Scientist: How does a binder grip a patch of helices and loops that mixes greasy side chains with charges of both signs? The target is a cyclin-dependent kinase from Eurotiomycetidae, and the binder is a nanobody, each numbered sequentially along its chain.

The target sequence is: MQLLDVIEDSAEKDSDHGMVLEWFPETLWEARENGRLASFGFAGIRKIMKDVLKGIQELHAEGVIHLDIKAQNILLNGRSAKLSDLGSAWPASPPSIGTAQPMPYRSPEILFGLQWSKEVDIWGWGMVYLHMIQACLRPDIWGLYDQLPDESTLNMALYEERVRCDIFHDFRLNSIPYYQQCKDRWPELDPEREETTIRSILEYLQFPEQDIYLLERVLVPDPGARPTAKEILDNGWLDM

The starting nanobody is: EVQLVESGGGLVQAGGSLRLSCVASGIRVRFRLLAWYRQPPGNERDWVATILGSVTDVADSVKGRFTVSRDNAKNTLYLQMNSLEPEDTATYYCWDFDRDIWGQGTLVTVSS

Colleague: Every structure and outcome here comes from computation, not experiment. Among the residues we discuss, those numbered above 140 belong to the kinase, and lower ones to the nanobody. Each round makes one substitution in the best design so far, and only improvements are carried forward.

Scientist: Would the variant with arginine in place of Asp98, in CDR3, be expected to bind less well than the starting design?

Colleague: Yes, much weaker binding is expected. Asp98 forms a salt bridge with the kinase's Arg162, whereas the variant has no reliable docked position. Setting two positive charges together probably turns attraction into repulsion.

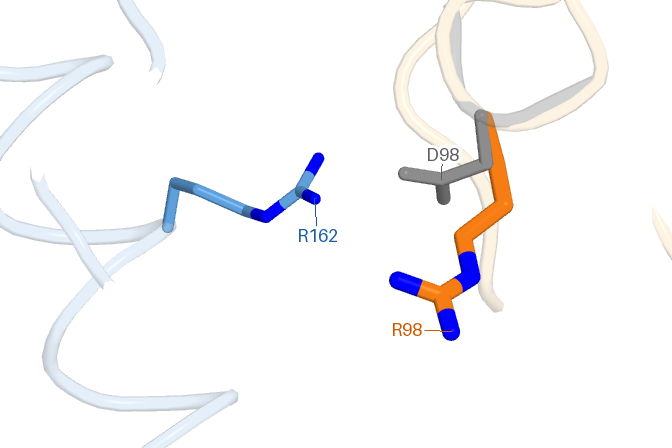
Arginine in place of Asp98 near Arg162, overlaid on the earlier pose, with the old side chain gray, the new one orange and target residues blue. Only one of the repeated predictions is pictured each time, with dashes for its possible hydrogen bonds; the text goes by what most predictions agree on, which may be fewer bonds.

Scientist: Characterise the outcome of aspartate in place of Phe97, next door.

Colleague: Predicted binding is impaired. The ring rests against the target's Gln147, Pro149 and Arg162, while the aspartate variant cannot be placed with confidence. A small charged group is presumably a poor replacement for that broad nonpolar face.

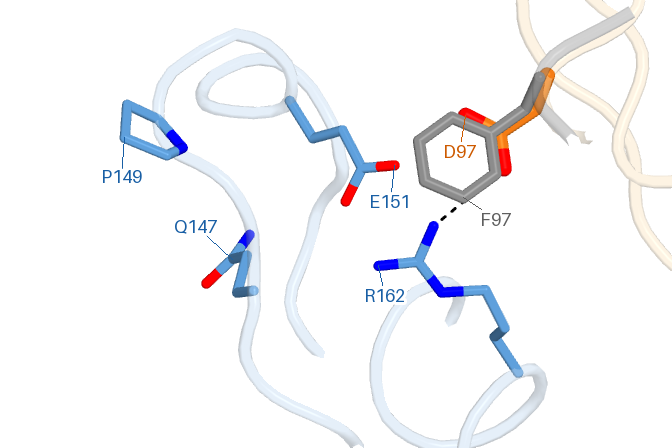
Aspartate in place of Phe97, with the target's Gln147, Pro149, Glu151 and Arg162.

Scientist: With glycine in place of Leu33, in CDR1, is the binder predicted to become less sticky?

Colleague: Yes, far less sticky in the prediction. Leu33 meets the kinase's Leu154, and with glycine no convincing arrangement emerges. Removing the side chain likely costs hydrophobic contact and may loosen the backbone.

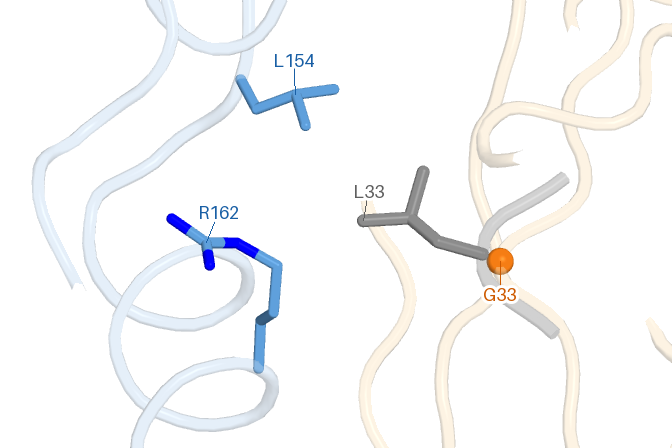
Glycine in place of Leu33, with the target's Leu154 and Arg162.

Scientist: Is weaker binding predicted with threonine in place of Gly53, in CDR2?

Colleague: No, better binding is predicted, so Thr53 is kept. Glycine makes no lasting contact, but threonine lies against the target's helical Glu161 and hydrogen-bonds to it. Its hydroxyl is a natural partner for a carboxylate.

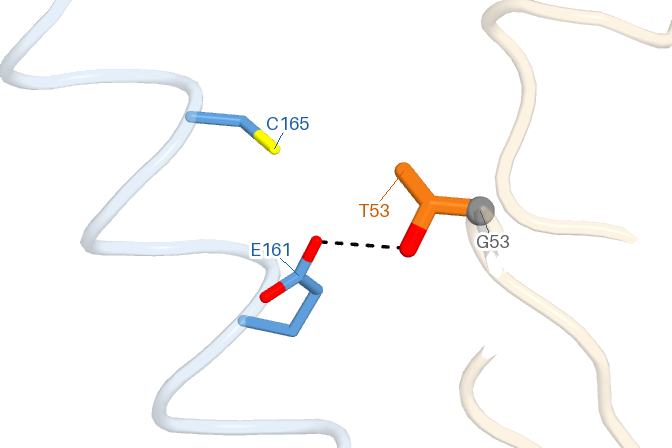
Threonine in place of Gly53, with the target's Glu161 and Cys165.

Scientist: With Thr53 present, how does aspartate in place of Phe97 fare?

Colleague: Modelled binding is impaired. The ring covers Pro149 and Arg162, whereas aspartate only grazes Arg162. The binder's Asp98 also loses its salt bridge, so the disturbance seems to spread along the loop.

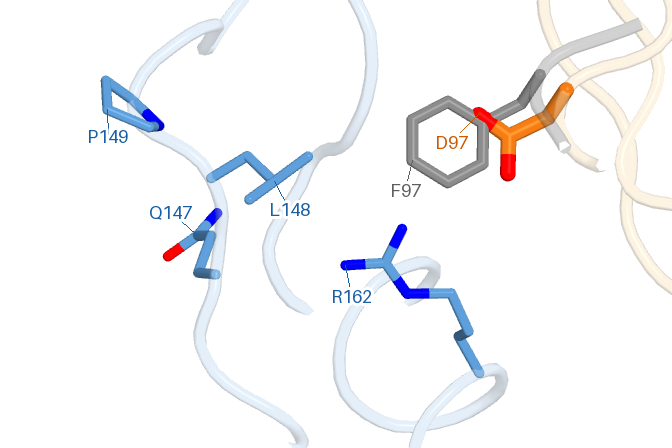
Aspartate in place of Phe97, with the target's Gln147, Leu148, Pro149 and Arg162.

Scientist: Does asparagine in place of Arg30, in CDR1, make the modelled binder less sticky?

Colleague: No, it is predicted to become stickier, and Asn30 joins Thr53. Arginine leans on the kinase's Glu188 and forms a salt bridge, while asparagine makes a hydrogen bond to it. That exchange does not by itself explain the gain.

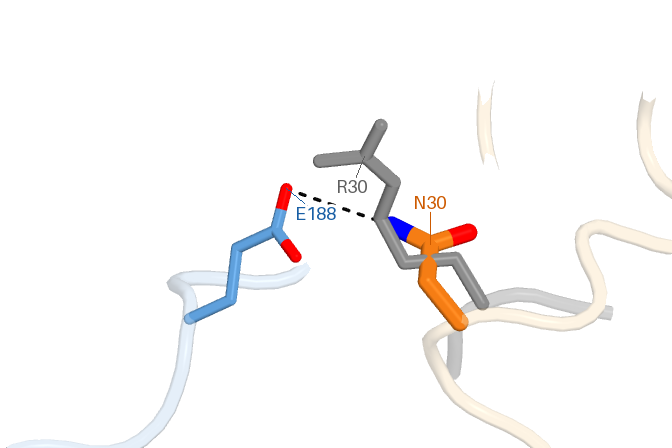
Asparagine in place of Arg30, with the target's Glu188.

Scientist: In that design, is aspartate in place of Phe97 expected to make it bind less well?

Colleague: Yes, weaker binding is expected. Instead of a ring against Pro149 and Arg162, there is a negative charge near the target's Glu151, which probably repels it. The Asp98 salt bridge disappears, as do hydrogen bonds from the binder's Tyr37 and Thr50 to Thr153.

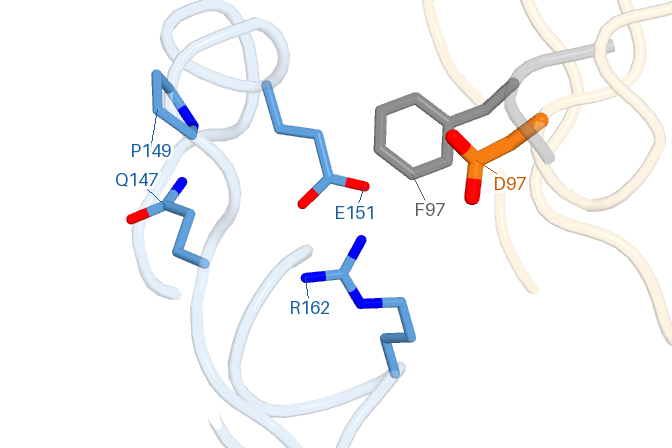
Aspartate in place of Phe97, with the target's Gln147, Pro149, Glu151 and Arg162.

Scientist: Characterise the outcome of glutamate in place of Asp98.

Colleague: Computed binding is impaired. Aspartate pairs with Arg162, but glutamate finds no stable partner on the kinase. The charge is the same, so the extra methylene probably puts the carboxylate out of position.

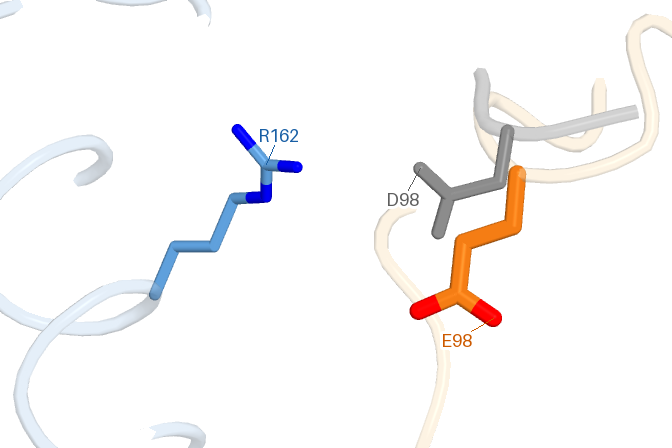
Glutamate in place of Asp98, with the target's Arg162.

Scientist: With asparagine in place of Thr53, is the binder expected to be less sticky?

Colleague: No, it is predicted to be about equally sticky, so threonine stays. Both side chains touch Glu161 and hydrogen-bond to it, suggesting that either a hydroxyl or an amide can serve as the donor.

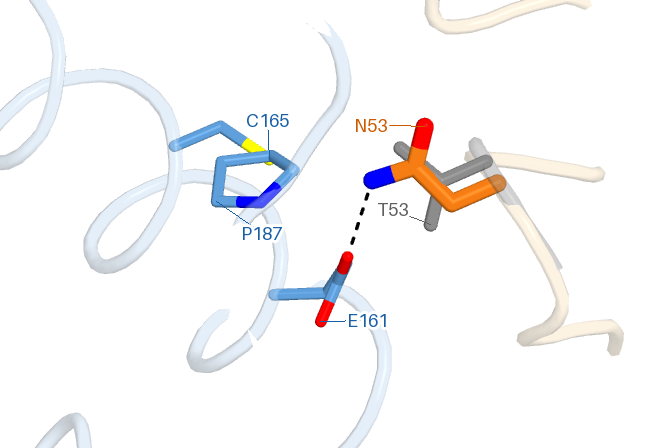
Asparagine in place of Thr53, with the target's Glu161, Cys165 and Pro187.

Scientist: Would the variant with threonine in place of Leu52, in CDR2, be expected to bind less well than the best design so far?

Colleague: Yes, far weaker binding is expected. Leucine lies against the target's Glu161 and Arg162, and the threonine variant has no dependable binding position. Those charged residues have nonpolar stems, which a shorter, more polar side chain probably fails to cover.

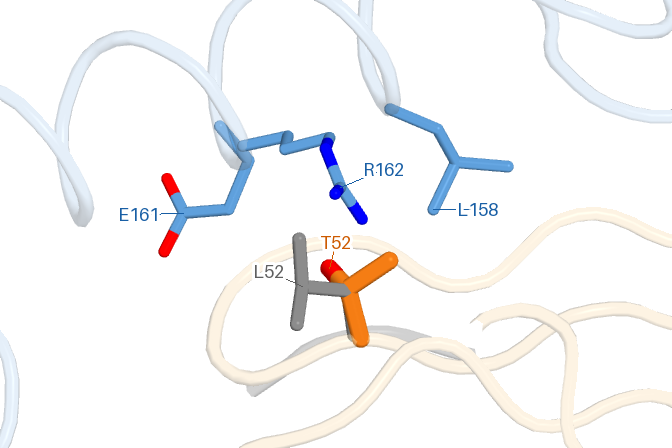
Threonine in place of Leu52, overlaid on the earlier pose, with the target's Leu158, Glu161 and Arg162.

Scientist: What is the outcome of phenylalanine in place of Leu52?

Colleague: Predicted binding improves, and Phe52 is carried forward with Asn30 and Thr53. The ring keeps leucine's contacts with Glu161 and Arg162 and also reaches Cys165, one turn along the kinase helix. This position appears to reward nonpolar bulk.

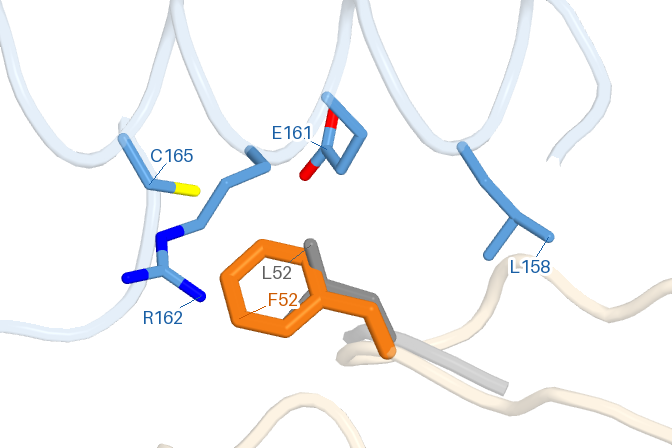
Phenylalanine in place of Leu52, with the target's Leu158, Glu161, Arg162 and Cys165.

Scientist: Alongside Phe52, is aspartate in place of Phe97 predicted to make the binder less sticky?

Colleague: Yes, much less sticky as modelled. Phe97 now nestles against Leu148, Pro149 and Arg162, and aspartate trades all that for a salt bridge with Arg162. The ion pair apparently cannot repay the lost packing.

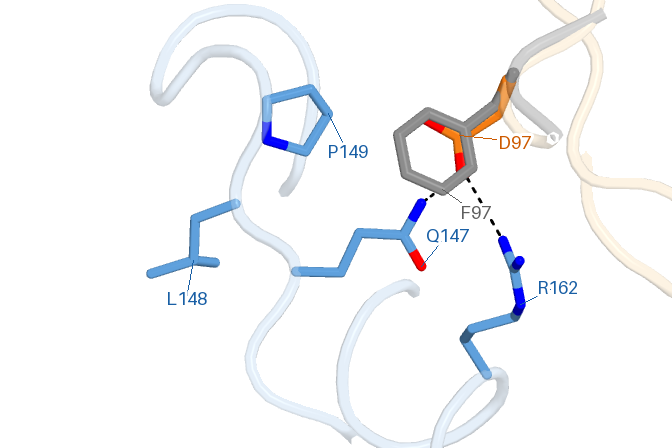
Aspartate in place of Phe97, with the target's Gln147, Leu148, Pro149 and Arg162.

Scientist: Is weaker binding expected with arginine in place of Asp98 in this design?

Colleague: Yes, a large loss is predicted. The salt bridge to Arg162 goes, and the variant's placement becomes uncertain. The added contacts in CDR2 do not seem to offset the reversed charge.

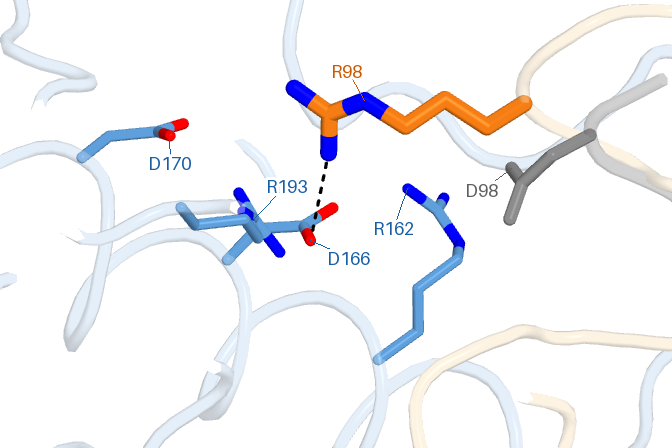
Arginine in place of Asp98, with the target's Arg162, Asp166, Asp170 and Arg193.

Scientist: And how would you characterise glutamate in place of Asp98 here?

Colleague: Predicted binding is impaired, though less severely than with arginine. Glutamate again gives up the Arg162 bridge and holds no other target residue steadily. Length seems to matter as well as charge.

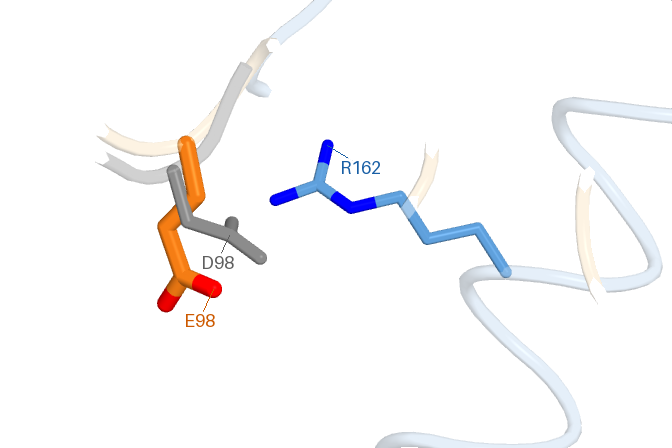
Glutamate in place of Asp98, with the target's Arg162.

Scientist: With arginine in place of Asn30, does the modelled binder become less sticky?

Colleague: No, it is about equally sticky in the prediction, so asparagine remains. The hydrogen bond to Glu188 gives way to packing and a salt bridge with the same residue. Asparagine's earlier advantage does not recur with Phe52 present, so it may depend on context.

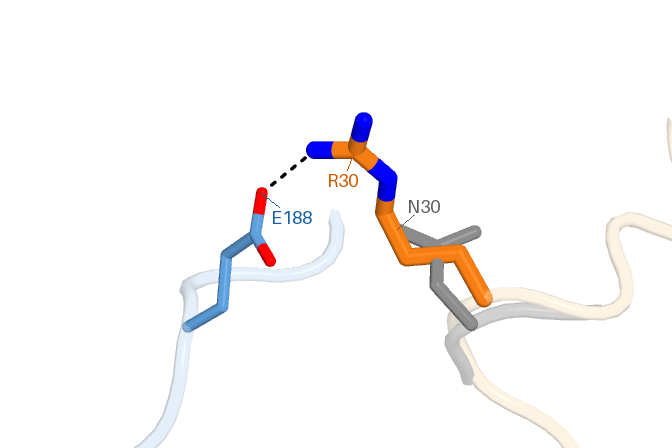
Arginine in place of Asn30, with the target's Glu188.

Scientist: Is the variant with isoleucine in place of Thr50, in CDR2, expected to bind less well?

Colleague: No, comparable binding is expected, and threonine is retained. Isoleucine preserves the contact with Leu158 but cannot make threonine's hydrogen bond to the Thr153 backbone. The binder's Trp47 shifts from Thr153 to Glu151, and Phe97 leaves Arg162. The hydrogen bond looks dispensable, perhaps because the rearranged packing compensates.

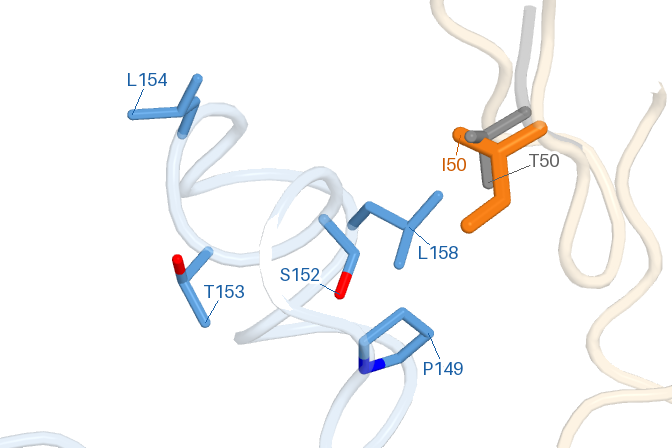
Isoleucine in place of Thr50, with the target's Pro149, Ser152, Thr153, Leu154 and Leu158.

Scientist: Characterise the outcome of isoleucine in place of Phe31, in CDR1.

Colleague: Predicted binding is greatly impaired. The ring spans the kinase loop from Glu188 to Pro191, while isoleucine touches Glu188 and Asp190 but misses Leu189 and Pro191. Phe97 also loses Leu148. Both side chains are hydrophobic, so the ring's reach and flat shape probably matter.

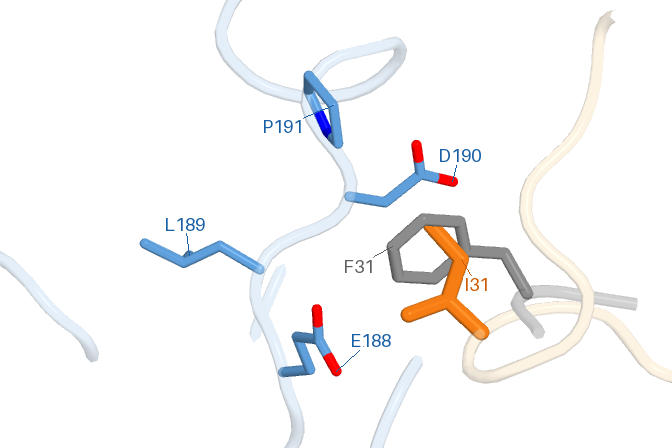
Isoleucine in place of Phe31, with the target's Glu188, Leu189, Asp190 and Pro191.

Scientist: Which design comes out best overall?

Colleague: The one with asparagine in place of Arg30, phenylalanine in place of Leu52 and threonine in place of Gly53. It is predicted to bind far better than the start, though its modelled interface is only moderately certain.

Its sequence is: EVQLVESGGGLVQAGGSLRLSCVASGIRVNFRLLAWYRQPPGNERDWVATIFTSVTDVADSVKGRFTVSRDNAKNTLYLQMNSLEPEDTATYYCWDFDRDIWGQGTLVTVSS

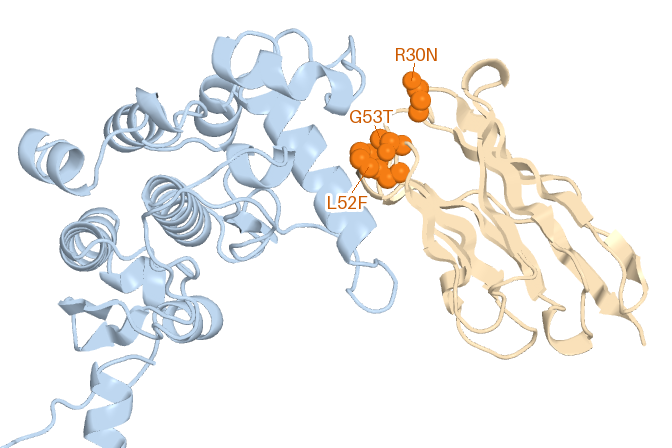
The final complex, with the target pale blue, the binder pale orange and side chains that differ from the start as orange spheres.

Scientist: So what does this target want from a binder?

Colleague: The predictions favor broad nonpolar contacts: Phe31 on the Glu188 to Pro191 loop, Leu33 against Leu154, Phe52 along Glu161, Arg162 and Cys165, and Phe97 over Leu148, Pro149 and Arg162. They also favor a short acid, Asp98, facing Arg162, and a small hydrogen-bond donor at binder position 53 for Glu161. Positions 30 and 50 are more forgiving, accepting asparagine or arginine and threonine or isoleucine, respectively. The binder's Trp47, Val55, Asp57 and Trp95 also make contact but are untested.

The predictions argue against shrinking the nonpolar side chains, putting aspartate at position 97, and lengthening Asp98 or reversing its charge.